Minibinder mutations against the transposase RayT

The site on RayT, a REP element-mobilizing transposase from Bacteroidota, posed a mixed chemical problem. Aromatic and aliphatic side chains on its strands and a neighbouring helix lay among histidines, glutamines and charged groups, so a binder had to cover greasy surface while accommodating polar atoms close by. All structures and binding outcomes here were computed, and none was measured experimentally.

Target sequence: MANTYHQIYIQTIFAVKYRDAVIEKKWSAELFGVIGNLINETNCKTIIVNGVEDHVHCFIGLKPIVSVSDLMQTVKAKSSKYINDHSLIPKRFEWQDGFGVFSYSQSQVDKVYKYIQNQEEHHKKQTFREE

Starting binder, 87 residues: DEEEEYMDALFEFFSLLDRVVGMEPSEESIRILEEALSLADEAAAYLRRAIRNADSEEEYANAKQQLTSILKFRRKTAAKLARFRSQ

Predicted complex (target, then binder):
Amino acid sequence: MANTYHQIYIQTIFAVKYRDAVIEKKWSAELFGVIGNLINETNCKTIIVNGVEDHVHCFIGLKPIVSVSDLMQTVKAKSSKYINDHSLIPKRFEWQDGFGVFSYSQSQVDKVYKYIQNQEEHHKKQTFREE
Amino acid sequence: DEEEEYMDALFEFFSLLDRVVGMEPSEESIRILEEALSLADEAAAYLRRAIRNADSEEEYANAKQQLTSILKFRRKTAAKLARFRSQ
């Protein structure tokens, strides 16, 4: 009778096909909510979903038995269908094949969360150019 | 701390990629892409060391997967830089 669970923390990144910058701010939060719900339906934990005009970052508490490849394939397939079914852009939407993945320890979770949370700010790097 | 430097490089790399989305070719966008390549190389160097020092099949597989990911992003960044420089 052994019953040990631990969270596996992963960041995944996937991009719009052709690198088209078509994810508009006026509906991007709706998309990120859809992606988060799709992840939660697999009994993984969505920590945060955010992105910019041409790609999305997901931060996920992954169950050890869930394949990250299968999860991302499902998330990408269903989220692209959502975008097309709701005509969120005037042309057929596709994700680029593949995704990036990075793993983290629990002690790193807050740093990763803050990084993903702050994507839309384009960060402090711009303030240092005037030096 | 080597791991913290890796995370800072990785996060800054993606921050620079976010900044360059939708930018047109310019001295600024080229500089951003050049810096991003340098950061990707720092992250990759760390991951290669992690692969060499791995103590288990799980650690090895995780580091190799992450290296594959950063090299994929590096390749796309380098292609964009080359295209911008040809403008």

The binder met the target mainly through helices 1 and 3. Each mutant was built on the baseline, the best design up to that point.

The first mutation was Q to S at position 66. Its predicted affinity exceeded that of the starting design. In helix 3, the glutamine had rested on target F102 and hydrogen bonded to both the backbone and side chain of S103. Serine kept the F102 contact and the backbone bond, while binder Q65 picked up a bond to S103 and binder N62 settled against it. A shorter residue may have let its neighbours approach the strand. This mutant became the baseline.

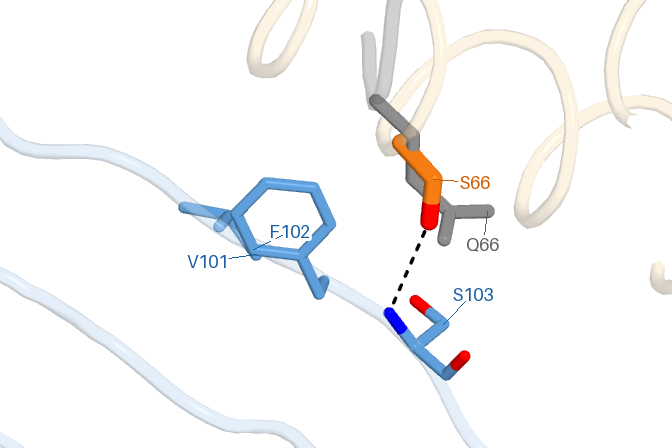
Q to S at position 66 beside target V101, F102 and S103, with the old side chain gray, the new one orange and target residues blue. Here and below, any dashes link polar atoms that lie close in one sampled model; the text goes by what most predictions agree on, which may be fewer bonds.

The next mutant combined M to D at position 7, S to Q at 66 and S to D at 69. Relative to the baseline, it greatly weakened the predicted association, and no reliable pose emerged. Binder M7 had lain against target Y104, Q108 and K111, and binder S69 had bonded to the backbone of target V101. Since Q66 had been tolerated at the start, I suspected the cost of burying the new carboxylates, though neither was tested alone.

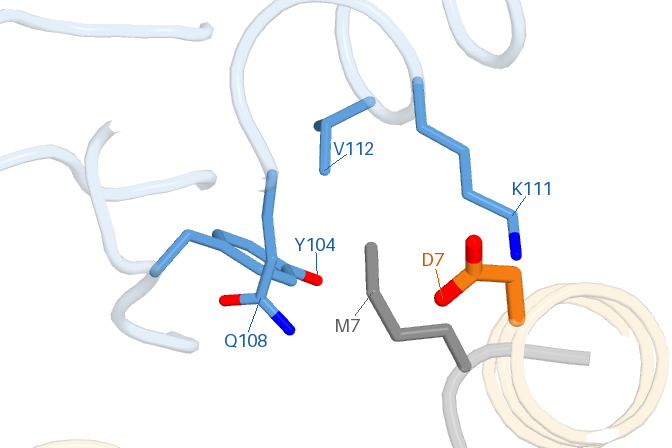
M to D at position 7, with target Y104, Q108, K111 and V112.

When D to L at position 18 was introduced, predicted binding was much weakened. The helix 1 aspartate had hydrogen bonded to target H55, which leucine cannot do. The mutant had no dependable placement, suggesting that this polar contact helped locate the helix.

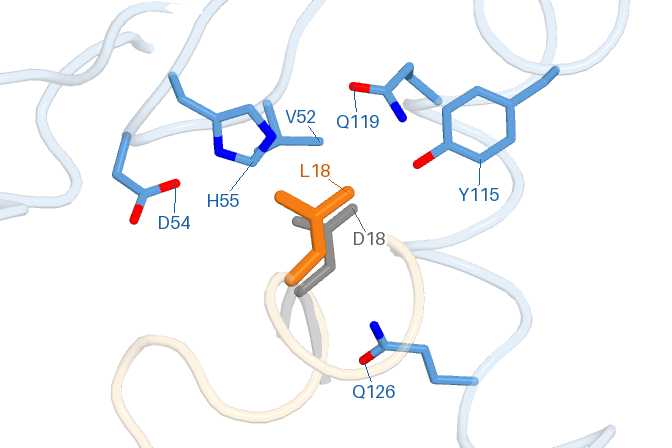
D to L at position 18, with target V52, D54, H55, Y115, Q119 and Q126.

With S to K at position 15, computed affinity probably stayed level with the baseline. The helix 1 serine had only grazed target Y115, whereas lysine lay against it. The added contact brought no evident benefit, and serine stayed.

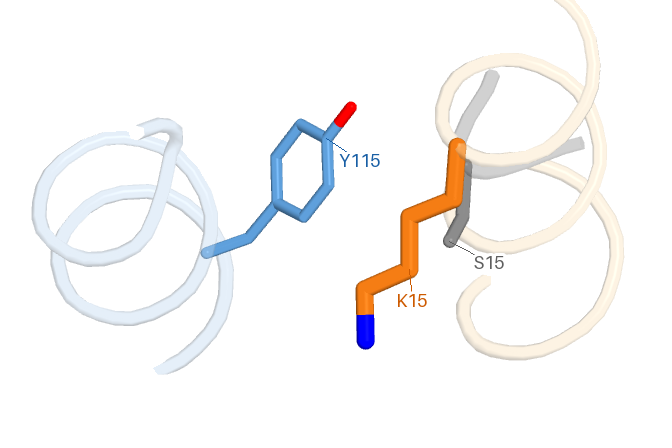
S to K at position 15, with target Y115.

Next came E to H at position 3, S to H at 15 and S to L at 69. My reading of the prediction was that together they weakened binding severely. Binder H3 still bonded to target Q108, and binder H15 reached target H122. Binder L69 spread over target I13, F99, G100 and F102 but gave up the serine's bond to the V101 backbone. The pose shifted, and binder D18 lost target H55. Extra bulk may have displaced these polar contacts, but no single mutation could be blamed.

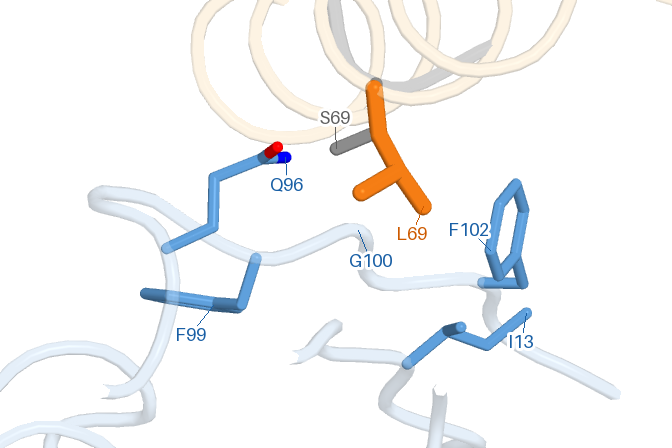
S to L at position 69, with target I13, Q96, F99, G100 and F102.

The predicted affinity conferred by F to L at position 73 roughly equalled that of the baseline. The helix 3 phenylalanine had covered target I13, G100 and F102, while leucine reached only F102. Binder F14 gained contacts with target H57 and Y115, perhaps compensating. F73 was retained.

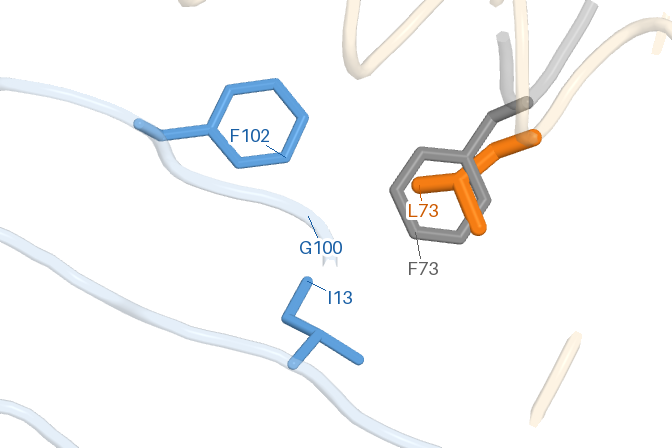
F to L at position 73, with target I13, G100 and F102.

Relative to the baseline, M to Y at position 7, R to G at 19 and I to V at 70 sharply weakened the modelled association. Tyrosine kept target Q108 and K111 but lost Y104, glycine gave up a salt bridge to target E130, and valine still touched target F102. Glycine may also have loosened helix 1, although the three effects could not be separated.

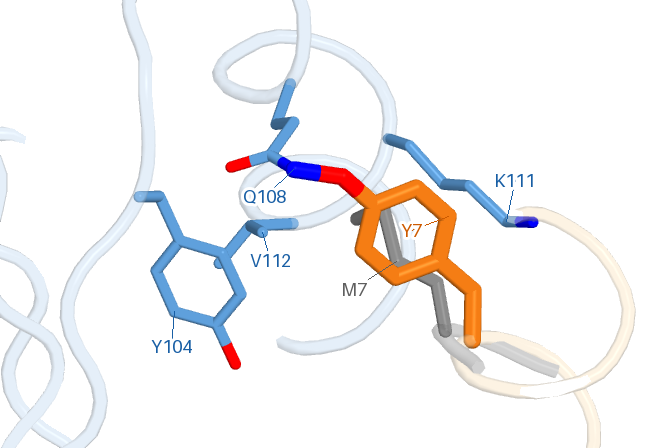
M to Y at position 7, with target Y104, Q108, K111 and V112.

When M to D at position 7, S to Q at 66 and F to I at 73 were introduced, predicted binding was far weaker, with no trustworthy pose. All three positions had touched the target's strands. Both mutants carrying D7 had now fared badly, consistent with a need for nonpolar packing beside target Y104, but both also carried Q66 and a third change.

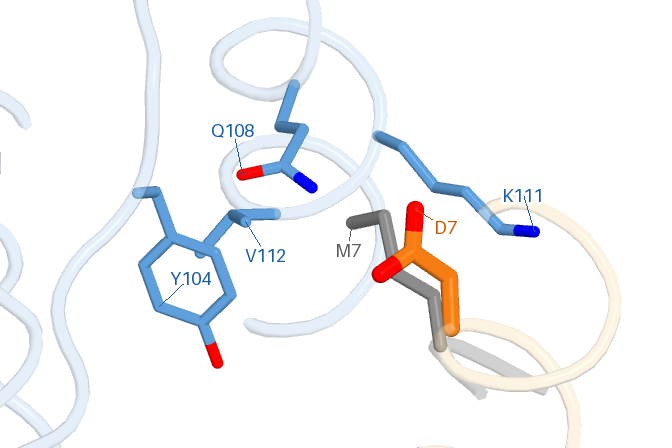
M to D at position 7, with target Y104, Q108, K111 and V112.

With L to M at position 10, F to L at 11 and S to N at 66, computed affinity probably rose above the baseline. In helix 1, M10 kept target F102 and added Y104, while L11 kept target K111 and Y115 but lost V112. Binder N66 preserved the bond to the target S103 backbone and also nestled against that residue. Closer packing along the strand was a plausible cause, though the credit belonged to the set. All three were carried forward.

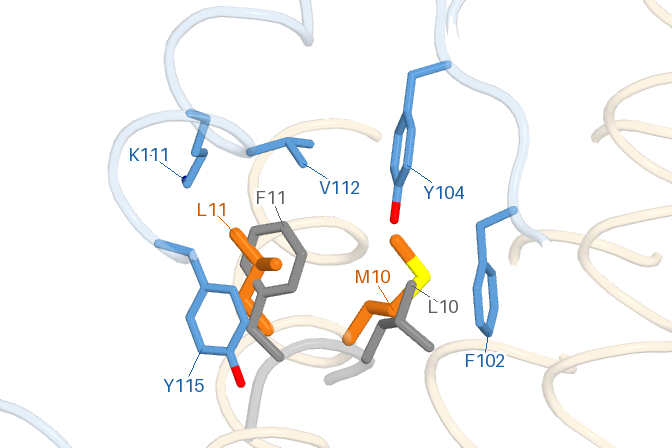
F to L at position 11 and L to M at position 10, with target F102, Y104, K111, V112 and Y115.

I expected from the prediction that L to M at position 11 strengthened binding greatly. Methionine kept target Y115 and traded K111 for V112. Binder F14 gained target Q11 and H57, and binder N62 bonded to target S103, although binder M10 lost target Y104. The flexible, unbranched chain may have reached V112 while letting helix 1 seat more closely. This mutant became the baseline.

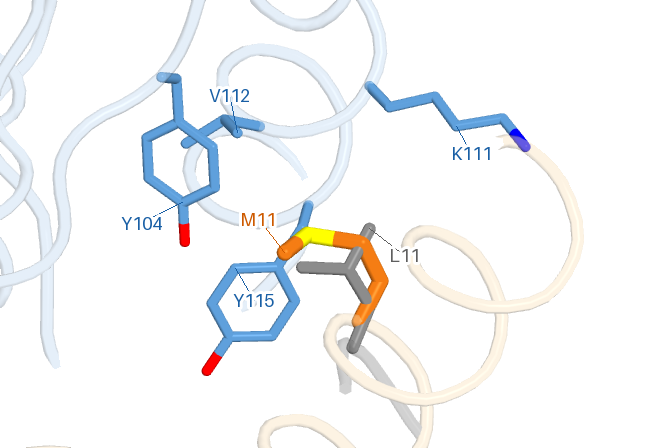
L to M at position 11, with target Y104, K111, V112 and Y115.

The predicted affinity conferred by F to V at position 14 trailed far behind the baseline. The helix 1 ring had spanned target Q11, I13, H57, F102 and Y115, whereas valine reached only I13 and F102. The pose moved, and binder D18 lost its bond to target Y115. Valine was apparently too small to bridge the strands and the target helix.

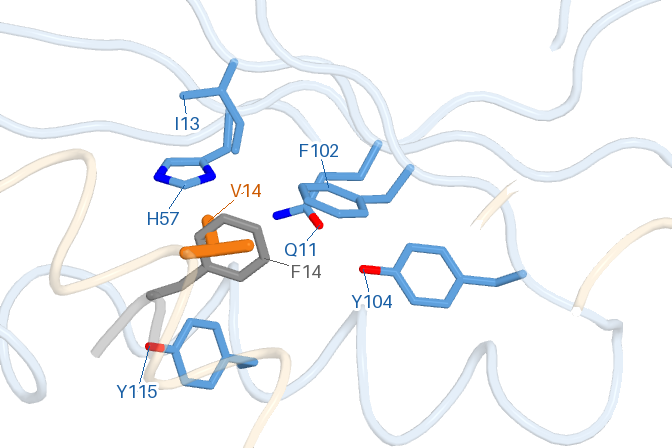
F to V at position 14, with target Q11, I13, H57, F102, Y104 and Y115.

Relative to the baseline, E to K at position 3 weakened the predicted association. Near the start of helix 1, glutamate had leaned on target Q108 and hydrogen bonded to it, while lysine scarcely reached it. Losing that bond was a likely cause, and a positive charge near target K111 may have contributed.

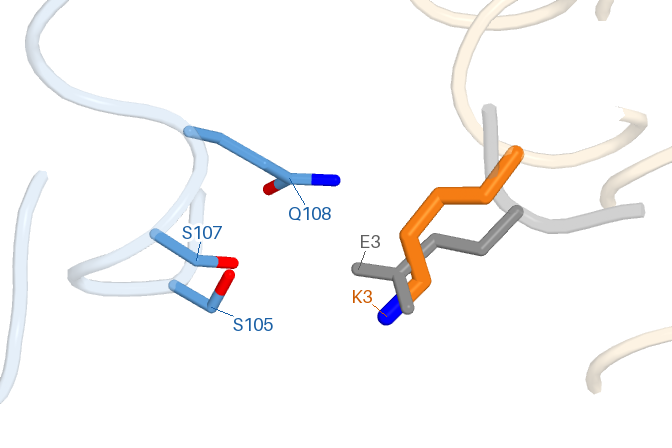
E to K at position 3, with target S105, S107 and Q108.

When S to A at position 15 was introduced, predicted binding was essentially unchanged. In this baseline the serine hydrogen bonded to target H122, whereas alanine merely brushed Y115. The bond seemed to be worth little, perhaps because water could replace it. Serine stayed.

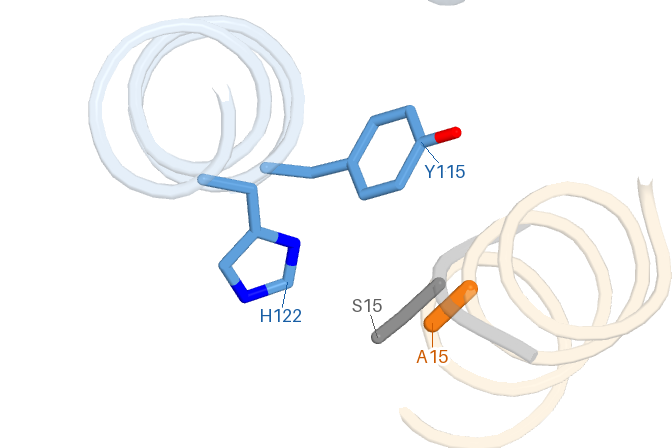
S to A at position 15, with target Y115 and H122.

With I to L at position 70, modelled affinity probably remained level with the baseline. Both isomers sat against target F102 from helix 3, so the placement of the branch seemed unimportant. Isoleucine was kept.

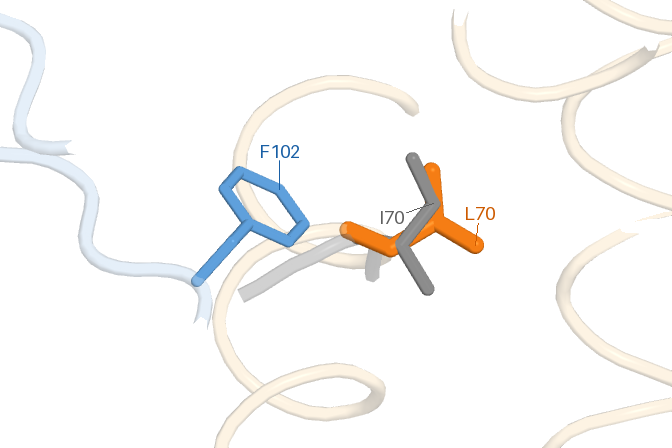
I to L at position 70, with target F102.

My reading of the prediction was that V to H at position 21 weakened binding greatly. The valine, in the loop after helix 1, had rested on target D54. Histidine added a hydrogen bond to D54 and touched target R19, but binder F14, D18 and R19 lost target Q11, V52 and Q126, respectively. The larger ring may have made its bond at the expense of the helix's fit.

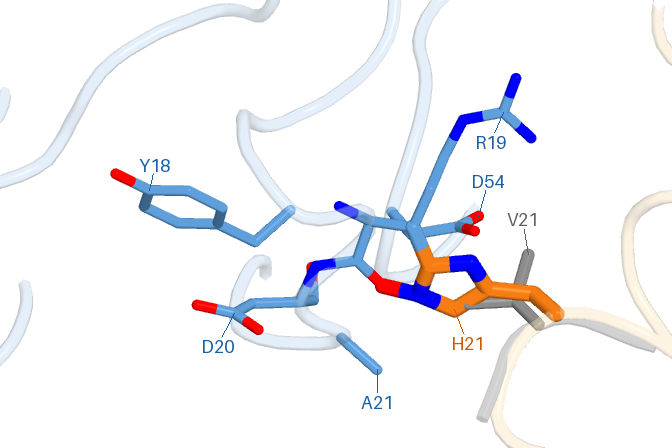
V to H at position 21, with target Y18, R19, D20, A21 and D54.

The predicted affinity conferred by S to K at position 15, now tried on the newer baseline, about equalled that of the baseline. Lysine exchanged the hydrogen bond to target H122 for packing against Y115 and H122. The position again looked permissive, and serine remained.

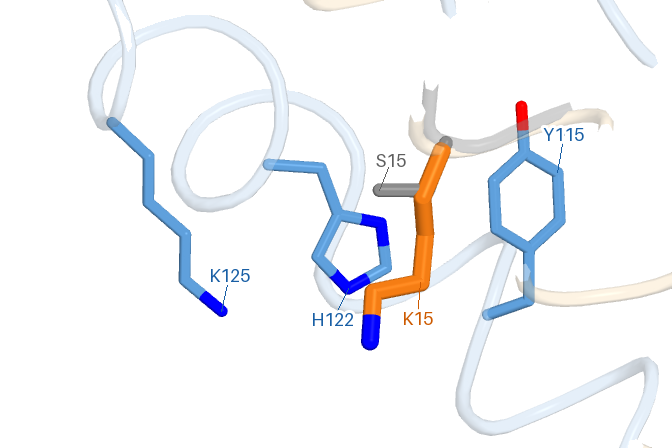
S to K at position 15, with target Y115, H122 and K125.

Relative to the baseline, E to I at position 4, M to S at 11 and F to S at 14 greatly weakened the computed association. Isoleucine made fuller contact with target K111 than glutamate had, but both serines only skimmed the target, and the binder adopted a different pose. Removing two central hydrophobic side chains was the likeliest explanation, in keeping with the result for valine at 14.

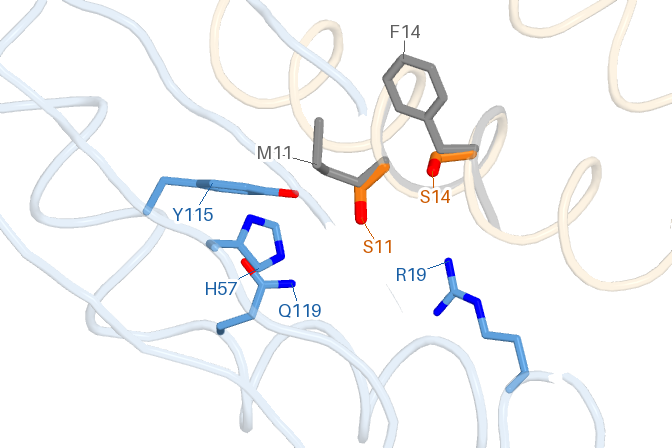
F to S at position 14 and M to S at position 11, with target R19, H57, Y115 and Q119.

When R to F at position 19 was introduced, predicted binding was much weakened. Late in helix 1, the arginine had lain against target Q126, whereas phenylalanine met H123 and T127. Binder F14 lost target H57, and binder Q65 lost target V101. A rigid ring on this polar edge may have disturbed the seating, though the contacts did not fully explain so large a loss.

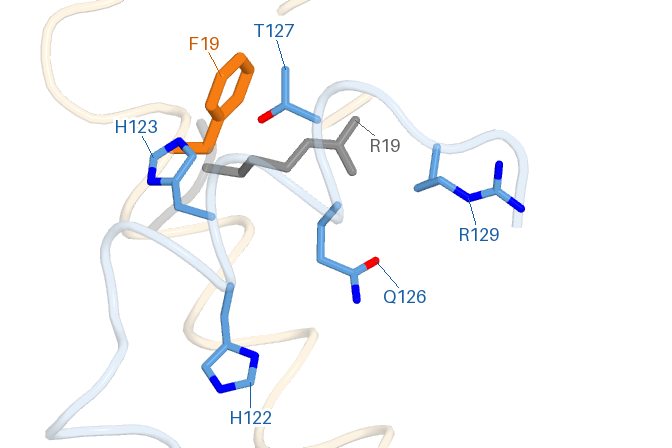
R to F at position 19, with target H122, H123, Q126, T127 and R129.

The best design overall differed from the start by L to M at position 10, F to M at 11 and Q to N at 66. It had a confidently modelled interface and was predicted to bind far better than the starting binder.

Final binder: DEEEEYMDAMMEFFSLLDRVVGMEPSEESIRILEEALSLADEAAAYLRRAIRNADSEEEYANAKQNLTSILKFRRKTAAKLARFRSQ

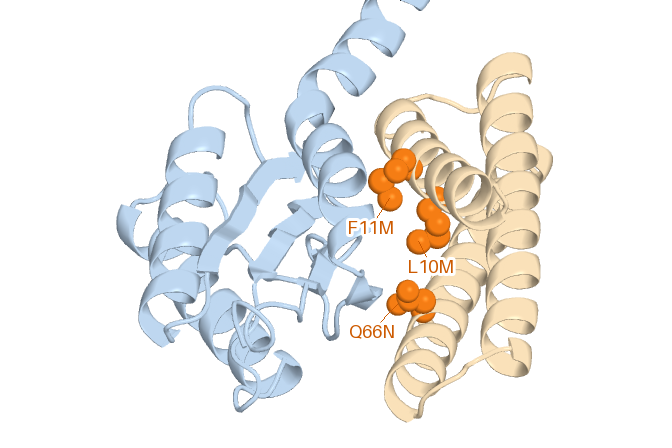
The whole final complex, with the target pale blue, the binder pale orange and side chains that differ from the start as orange spheres.

Against this target, the predictions favored a hydrophobic core on helix 1: a large aromatic at binder position 14 spanning target I13, H57, F102 and Y115, and methionine at 11 against target V112 and Y115. Methionines at 7 and 10 extended that surface, although their individual contributions were not isolated. Around the core they favored binder D18 bonding to target H55, Y115 and Q119, binder E3 bonding to target Q108, arginine at 19 and a compact valine at 21. On helix 3, they favored small polar residues at 66 and 69, bonded to the backbone of target S103 and V101, though 69 was changed only in combinations. Binder positions 70 and 73 each accepted leucine against target F102, and position 15 accepted serine, alanine or lysine.

The predictions argued against shrinking position 14, making 18 nonpolar, reversing the charge at 3, or placing rings at 19 and 21. With less certainty, they also disfavored aspartate at 7 or 69 and leucine at 69. A new contact was of little predicted value when it came at the cost of the fit around binder F14 and D18.